An exposed β-strand beside a helix poses a double chemical problem. The strand's backbone needs hydrogen-bonding partners, while the surrounding side chains, mostly greasy or aromatic with an arginine among them, need a complementary cover. Such was the site on the UPF0102 protein NCTC11190_00252 from Rikenellaceae. All structures and binding outcomes here were computed, not measured.

Target: MTGRIDIGMQGEELAAAYLSAWGWSIAARRWRDGTPHGLKTDIDIVALSPDGVYHFVEVKTRTAAPGPDRRPEAAVTPAKAQRMIRAAERYMAAGKLDGEIAIDLIAVVLDGGSETPVIRYYADVAR

Starting nanobody: QVQLVETGGGLVQPGGSLRLSCTASGFTSKVLNSNWVRQAPGKGLEWLSSINDDGDSTLYADSVKGRFTISRDNAKNTLYLQMNSLQPDDTAVYFCAKAWKIRPNEREIYWGQGTQVTVSS

In silico complex, binder last:
């Protein structure tokens, strides 16, 4: 067995491992509202930080991304941010959960000129 | 370039001990936290332990609590994982991962290439 992270591993799993490495609890992955109409995941990862905030995390996986000046915040439009907030509110209501929420983004760059993945975490991207 | 290198893996008998090391280079600013993660054959990544940059706040997964100890040596910029009472299901590749702040809302995380630990008679 090589000493490398398995390159076939999904970016979401790397993101979840990173959040767990911070001591956060992973409350859900690939959460969908219980409606029957689509196969699309509403929320990639729901995590609970030790201070009691529910983080709703979108994971973007990219191969070999160009340029260092790209900012994931520029890719989150106001309309997308609103959809993420609504999904987060549905999660909280469905679980009868109280607490503060945050909308975060994790970018996972595979094969981006390194033998190991690079993870970039962007906190609170909907605000 | 940031580089993380794990060492100290190997073959050990059940009940044995190993100490893993992770040396870091290319870091120019203060690390926020340091972590150990493992991946058993055919399985996903499992977070094991974290230590904050201050060095006095540690967290452990239930599966390793009491057997594994995370520590650091600031003078050597080295992270350690002392693993005691090893069992066959601890067999995995062990990775270190370190995070630091780029900007107030932005973190960047690097992972090492890993070191193999095999627990077998």
């Amino acid at each position: 067995m090589t000493g490398r992270i398995d390159i076939g591993m999904q970016g979401e799993e790397l993101a979840a491992a990173y959040l767990s490495a911070w001591g956060w609890s992973i409350a859900a992955r690939r959460w969908r509202d219980g409606t029957p109409h689509g196969l699309k995941t509403d929320i990639d990862i729901v995590a609970l930080s030790p201070d009691g905030v529910y983080h709703f995390v979108e994971v973007k996986t990219r191969t070999a991304a160009p340029g260092p000046d790209r900012r994931p915040e520029a890719a989150v439009t106001p309309a997308k941010a609103q959809r993420m907030i609504r999904a987060a509110e549905r999660y909280m209501a469905a679980g009868k959960l109280d607490g503060e929420i945050a909308i975060d983004l994790i970018a996972v760059v595979l094969d981006g000129g390194s033998e190991t993945p690079v993870i970039r975490y962007y906190a609170d991207v909907a605000r | 370039q940031v580089q993380l290198v794990e060492t100290g893996g190997g073959l050990v008998q059940p009940g044995g001990s190993l100490r893993l090391s992770c040396t870091a280079s290319g870091f120019t600013s203060k690390v926020l936290n340091s972590n150990w993660v493992r991946q058993a054959p055919g399985k996903g990544l499992e977070w094991l332990s974290s230590i904050n940059d201050d060095g006095d706040s540690t967290l452990y997964a239930d599966s390793v609590k009491g057997r594994f100890t995370i520590s650091r040596d600031n003078a050597k910029n080295t992270l350690y994982l002392q693993m005691n009472s090893l069992q066959p299901d601890d067999t995995a590749v062990y990775f270190c991962a370190k995070a630091w702040k780029i900007r107030p809302n932005e973190r960047e995380i690097y992972w090492g290439q890993g070191t193999q630990v095999t627990v077998s008679s």

Numbering runs sequentially along each chain, not by an antibody scheme. Initially, the binder's CDR3 loop paired with the backbone of target I119, Y121 and A123, while its framework residues L45 and W47 lay against the helix. Each variant was built on and compared with the baseline, the best design so far.

## Variant 1: E106W, R107L

With E106W and R107L in CDR3, the predicted interaction was essentially undisturbed. Tryptophan reproduced glutamate's hydrogen bond and packing with target Y122, and leucine, like arginine, rested on target W22 and Y121. The starting design remained the baseline.

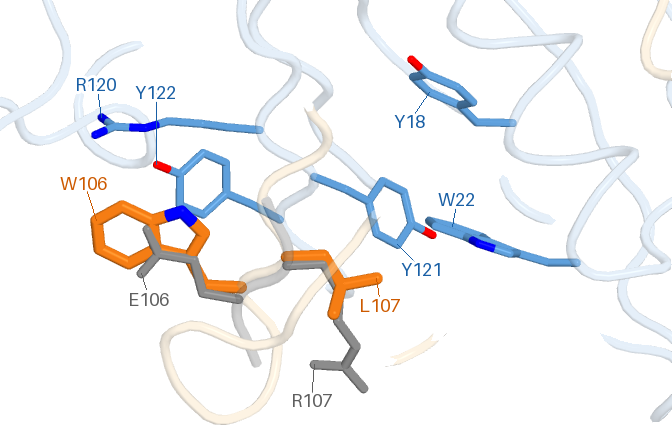
E106W and R107L near target W22, Y121 and Y122, with old side chains gray, new ones orange and target residues blue. The close-ups each come from a single predicted structure, whose polar contacts are dashed; the discussion ignores those that don't recur across predictions.

## Variant 2: N105L, I109T

N105L and I109T were expected to weaken the complex. Both CDR3 positions had bonded to the target strand's backbone, and the variant could not be placed reliably. Smaller, polar threonine may have been a poor substitute for isoleucine against target Y18 and I119.

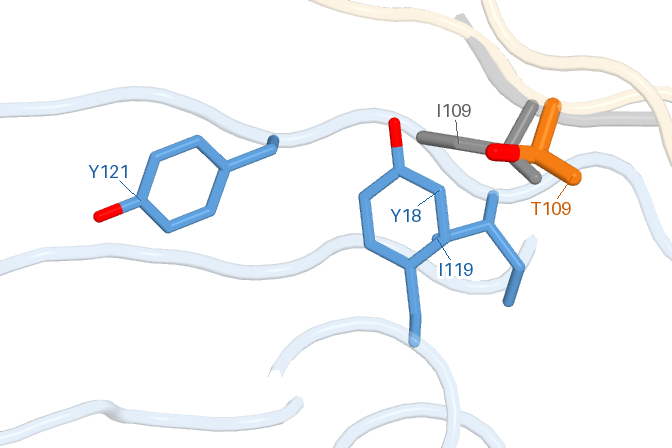
I109T beside target Y18, I119 and Y121.

## Variant 3: N35R, Y110N

One would have expected the N35R and Y110N variant to bind more weakly than the baseline. Binder N35, in CDR1, had touched target A21, and Y110, in CDR3, had covered target V118. No dependable pose emerged, leaving crowding by arginine and lost aromatic packing as guesses.

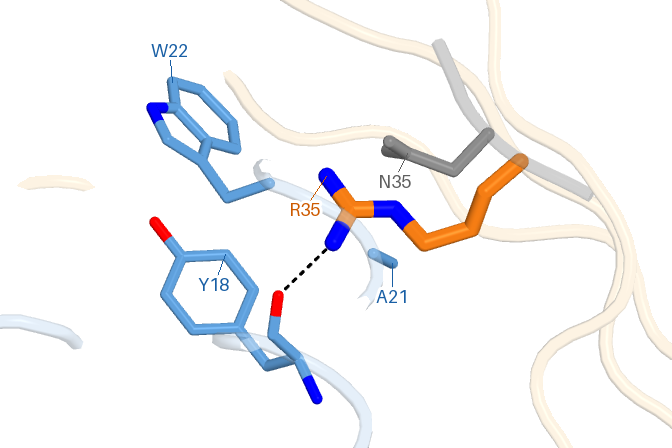
N35R near target Y18, A21 and W22.

## Variant 4: N35P, E106N

N35P with E106N was predicted to reduce affinity. The original residues had met target A21 and Y122, respectively, but the new arrangement was uncertain. Proline lacks a backbone NH and might have disturbed the nanobody's own strand.

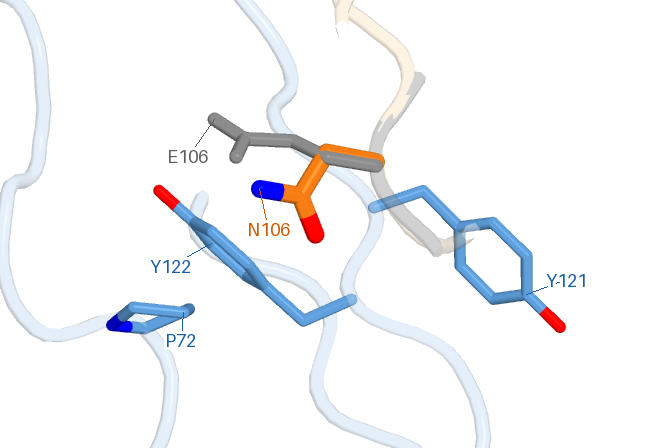
E106N near target P72, Y121 and Y122.

## Variant 5: N35Y, N105H

N35Y with N105H was unfavorable for modelled binding, and no convincing complex formed. Tyrosine may have been too bulky beside target A21, although histidine could also have upset the backbone bond between binder position 105 and target A123.

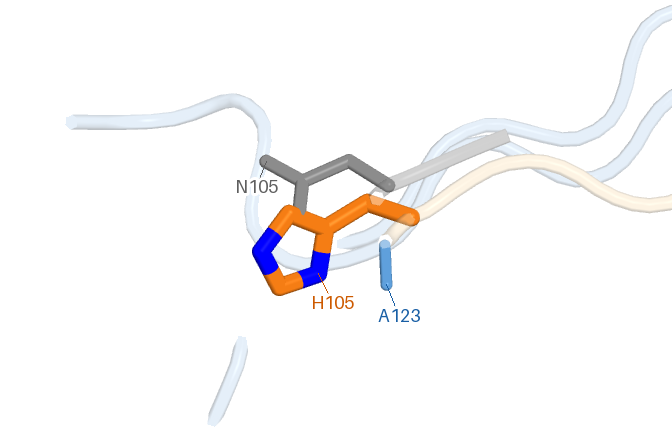
N105H beside target A123.

## Variant 6: N35T, L59V

After N35T and L59V, the computed interaction was much the same, and neither was kept. Compact threonine preserved the contact with target A21. In CDR2, L59 had only grazed target G23, so valine's lack of a lasting contact probably cost little.

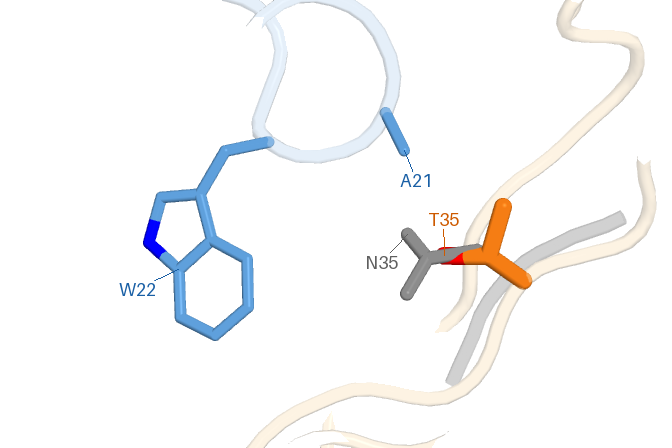
N35T beside target A21 and W22.

## Variant 7: N35D, Y110F

N35D and Y110F were expected to loosen the complex. Without a trustworthy pose, their contacts with target A21 and V118 could not be followed. Both changes nearly preserved shape, suggesting that the added charge or the missing hydroxyl mattered.

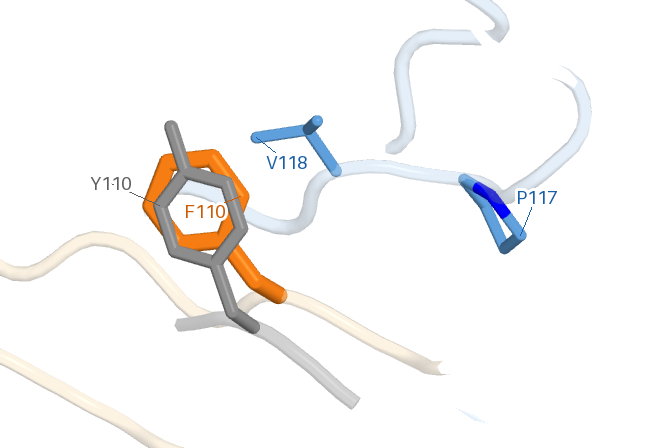
Y110F beside target P117 and V118.

## Variant 8: E106L, R107F

One would have expected the E106L and R107F variant to bind far more tightly, and it became the baseline. Leucine gave up the hydrogen bond to target Y122 but packed against that ring and target R70. Phenylalanine kept the packing and backbone bond with target Y121.

Nonpolar side chains plausibly suited these tyrosines. Yet variant 1 had removed the same charges without a gain, so shape probably mattered too, and neither change could be credited alone.

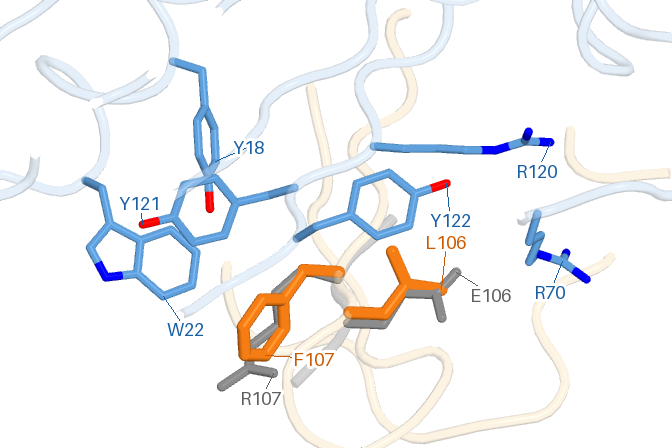
E106L and R107F among target W22, R70, Y121 and Y122.

## Variant 9: S50K, E108L

Against the new baseline, S50K with E108L was predicted to lower affinity. In CDR2, lysine retained serine's hydrogen bond to the backbone of target A21. In CDR3, leucine still touched target R120 but forfeited glutamate's salt bridges to target R70 and R120, the likelier cause.

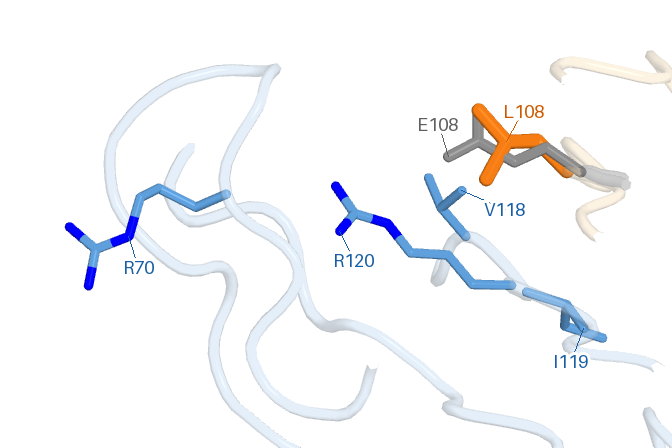
E108L near target R70, V118 and R120.

## Variant 10: R103F, F107T

R103F with F107T was roughly neutral for predicted binding, so the baseline stood. In CDR3, F103 settled against target R70, which arginine had only brushed. Threonine kept the backbone bond to target Y121 and met target W22. Either the ring at binder position 107 was dispensable, or the changes offset each other.

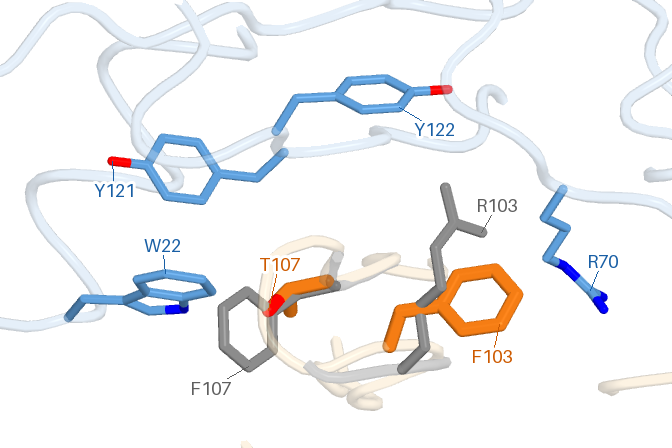
R103F and F107T near target W22, R70, Y121 and Y122.

## Variant 11: I102Q, F107I

Due to I102Q and F107I, the modelled interaction was undermined. Binder I102, in CDR3, had leaned on target R70, whereas glutamine merely skimmed target P68. Binder I107 still engaged target Y121, so the cost may have come from position 102 or from contacts lost elsewhere, including binder E108 against target V118.

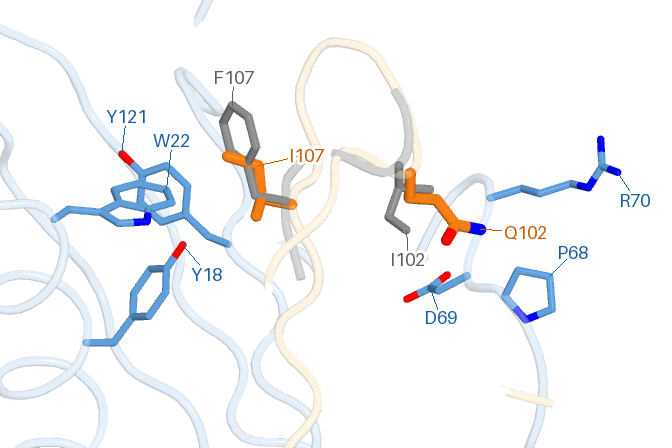
I102Q and F107I near target W22, P68, R70 and Y121.

## Variant 12: I109T, Y110L

I109T and Y110L were expected to weaken the complex. Threonine held the backbone bond to target I119 but stopped packing against it. Leucine hardly reached target V118, which tyrosine had covered along with target S114. Backbone pairing apparently needed side-chain support.

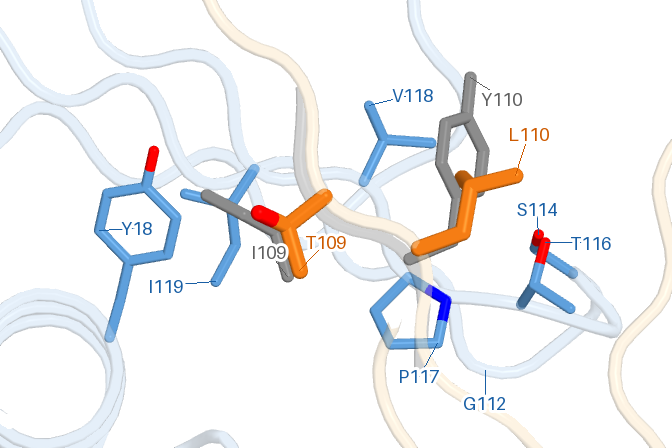
I109T and Y110L near target Y18, S114, V118 and I119.

## Variant 13: N33Y, E108L

One would have expected far weaker binding from N33Y with E108L. Binder N33, in CDR1, had rested on target W22, and no credible pose survived the changes. Leucine again could form no salt bridges, and the steeper fall than in variant 9 hinted that tyrosine added a penalty.

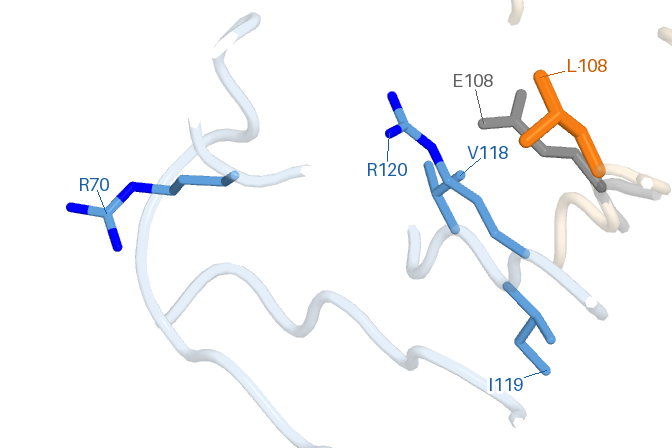
E108L with target R70, V118, I119 and R120.

## Variant 14: A99I, I109M

A99I with I109M, both in CDR3, was predicted to enhance affinity, and the pair joined the baseline. Alanine had touched only target Y18, while isoleucine also reached target W22. Methionine maintained the contacts with target Y18 and I119. Fuller coverage of the helix's aromatic rings was a plausible reason, though neither change was tested alone.

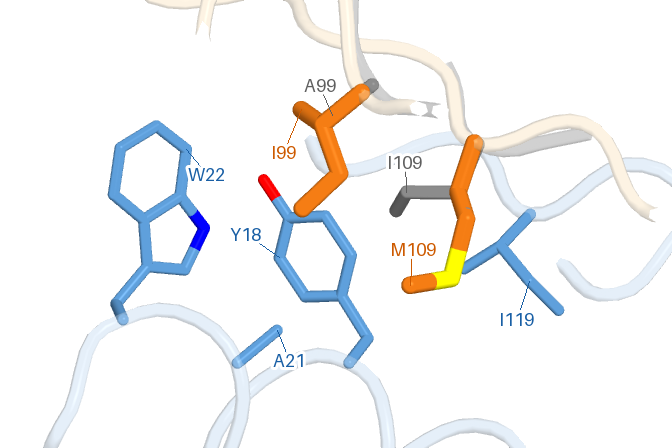
A99I and I109M beside target Y18, W22 and I119.

## Variant 15: F107W, Y110L

F107W with Y110L was strongly unfavorable for computed binding. Tryptophan met target W22 and Y121, as phenylalanine did in this baseline, and leucine still lay on target V118. The contacts did not explain the drop.

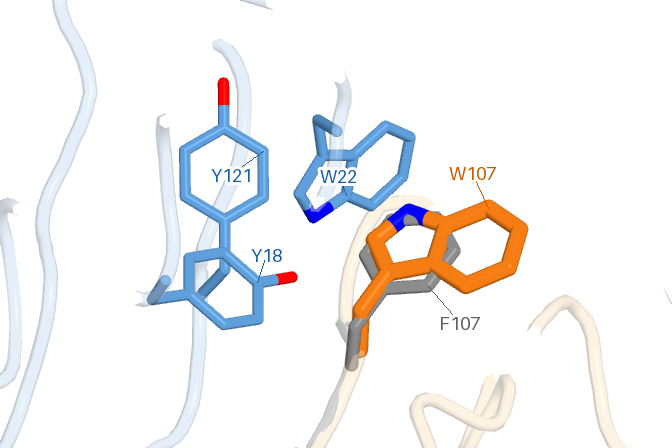
F107W among target Y18, W22 and Y121.

## Variant 16: L32I, I102V

With L32I and I102V, the predicted interaction stayed about level, and the baseline was retained. In CDR1, isoleucine took over leucine's contact with target W22. Binder position 102 had no persistent target contact in either this baseline or the variant.

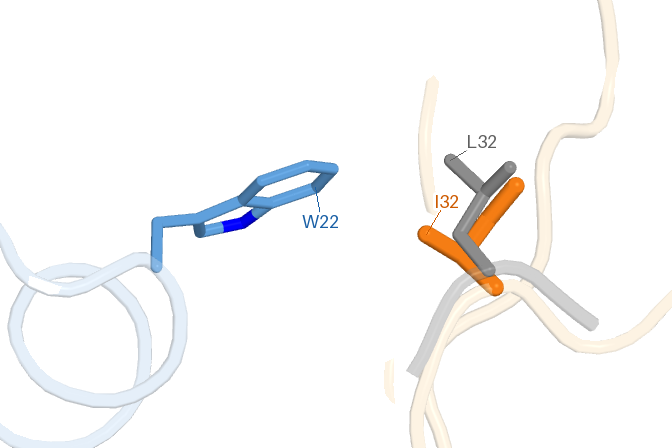
L32I beside target W22.

## Variant 17: F107W, E108M

F107W and E108M were expected to weaken the complex greatly. Tryptophan preserved the contacts with target W22 and Y121, but methionine lost the salt bridge to target R120 and the packing on target V118. The lost charge probably hurt, and the parallel with variant 15 also cast suspicion on tryptophan's bulk.

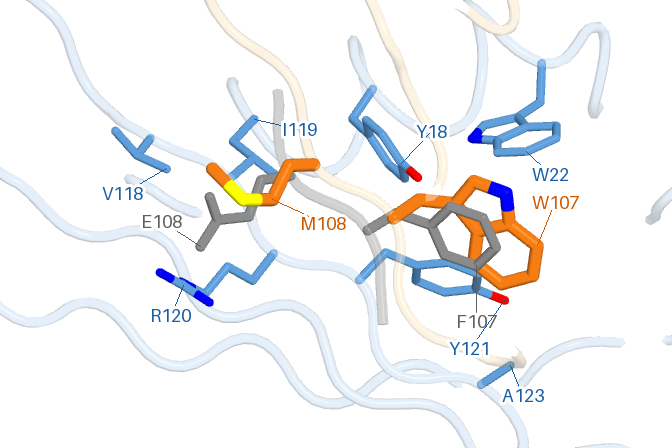
F107W and E108M near target W22, V118, R120 and Y121.

## What the target asked for

The best design was variant 14, carrying A99I, E106L, R107F and I109M. Its predicted binding was far better than the starting design's, with moderate confidence in the modelled interface.

Final nanobody: QVQLVETGGGLVQPGGSLRLSCTASGFTSKVLNSNWVRQAPGKGLEWLSSINDDGDSTLYADSVKGRFTISRDNAKNTLYLQMNSLQPDDTAVYFCAKIWKIRPNLFEMYWGQGTQVTVSS

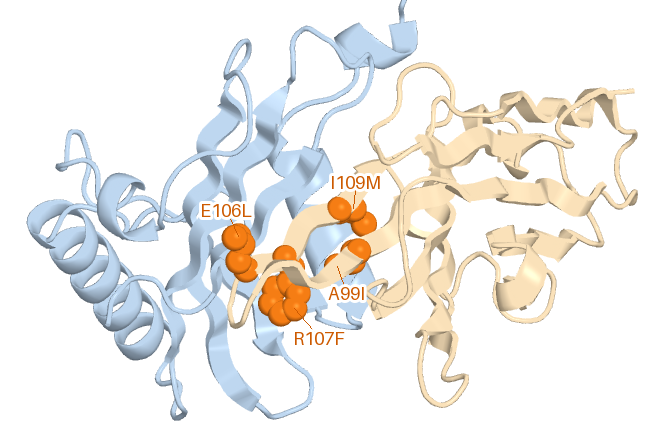
The final complex, with the target pale blue, the binder pale orange and side chains that differ from the start as orange spheres.

The predictions favored a CDR3 whose backbone at positions 105, 107 and 109 paired with target A123, Y121 and I119. Around that pairing they favored nonpolar side chains, gained in pairs: binder L106 and F107 over target Y122 and Y121, and binder I99 and M109 around target Y18. Charge appeared valuable at binder E108, facing target R120, and every variant replacing it, or binder Y110 over target V118, fared worse. The binder's L45, W47, F95 and W111 supplied framework packing but were never varied.

The predictions argued against threonine at binder position 109, tryptophan at 107, and bulky, charged or proline residues at 35, where compact, neutral asparagine or threonine fitted. Because changes always came in pairs, each warning remained an inference. Overall, the modelled site preferred an intact backbone pairing, moderately sized greasy side chains over its aromatic rings, and an acid opposite its strand's arginine.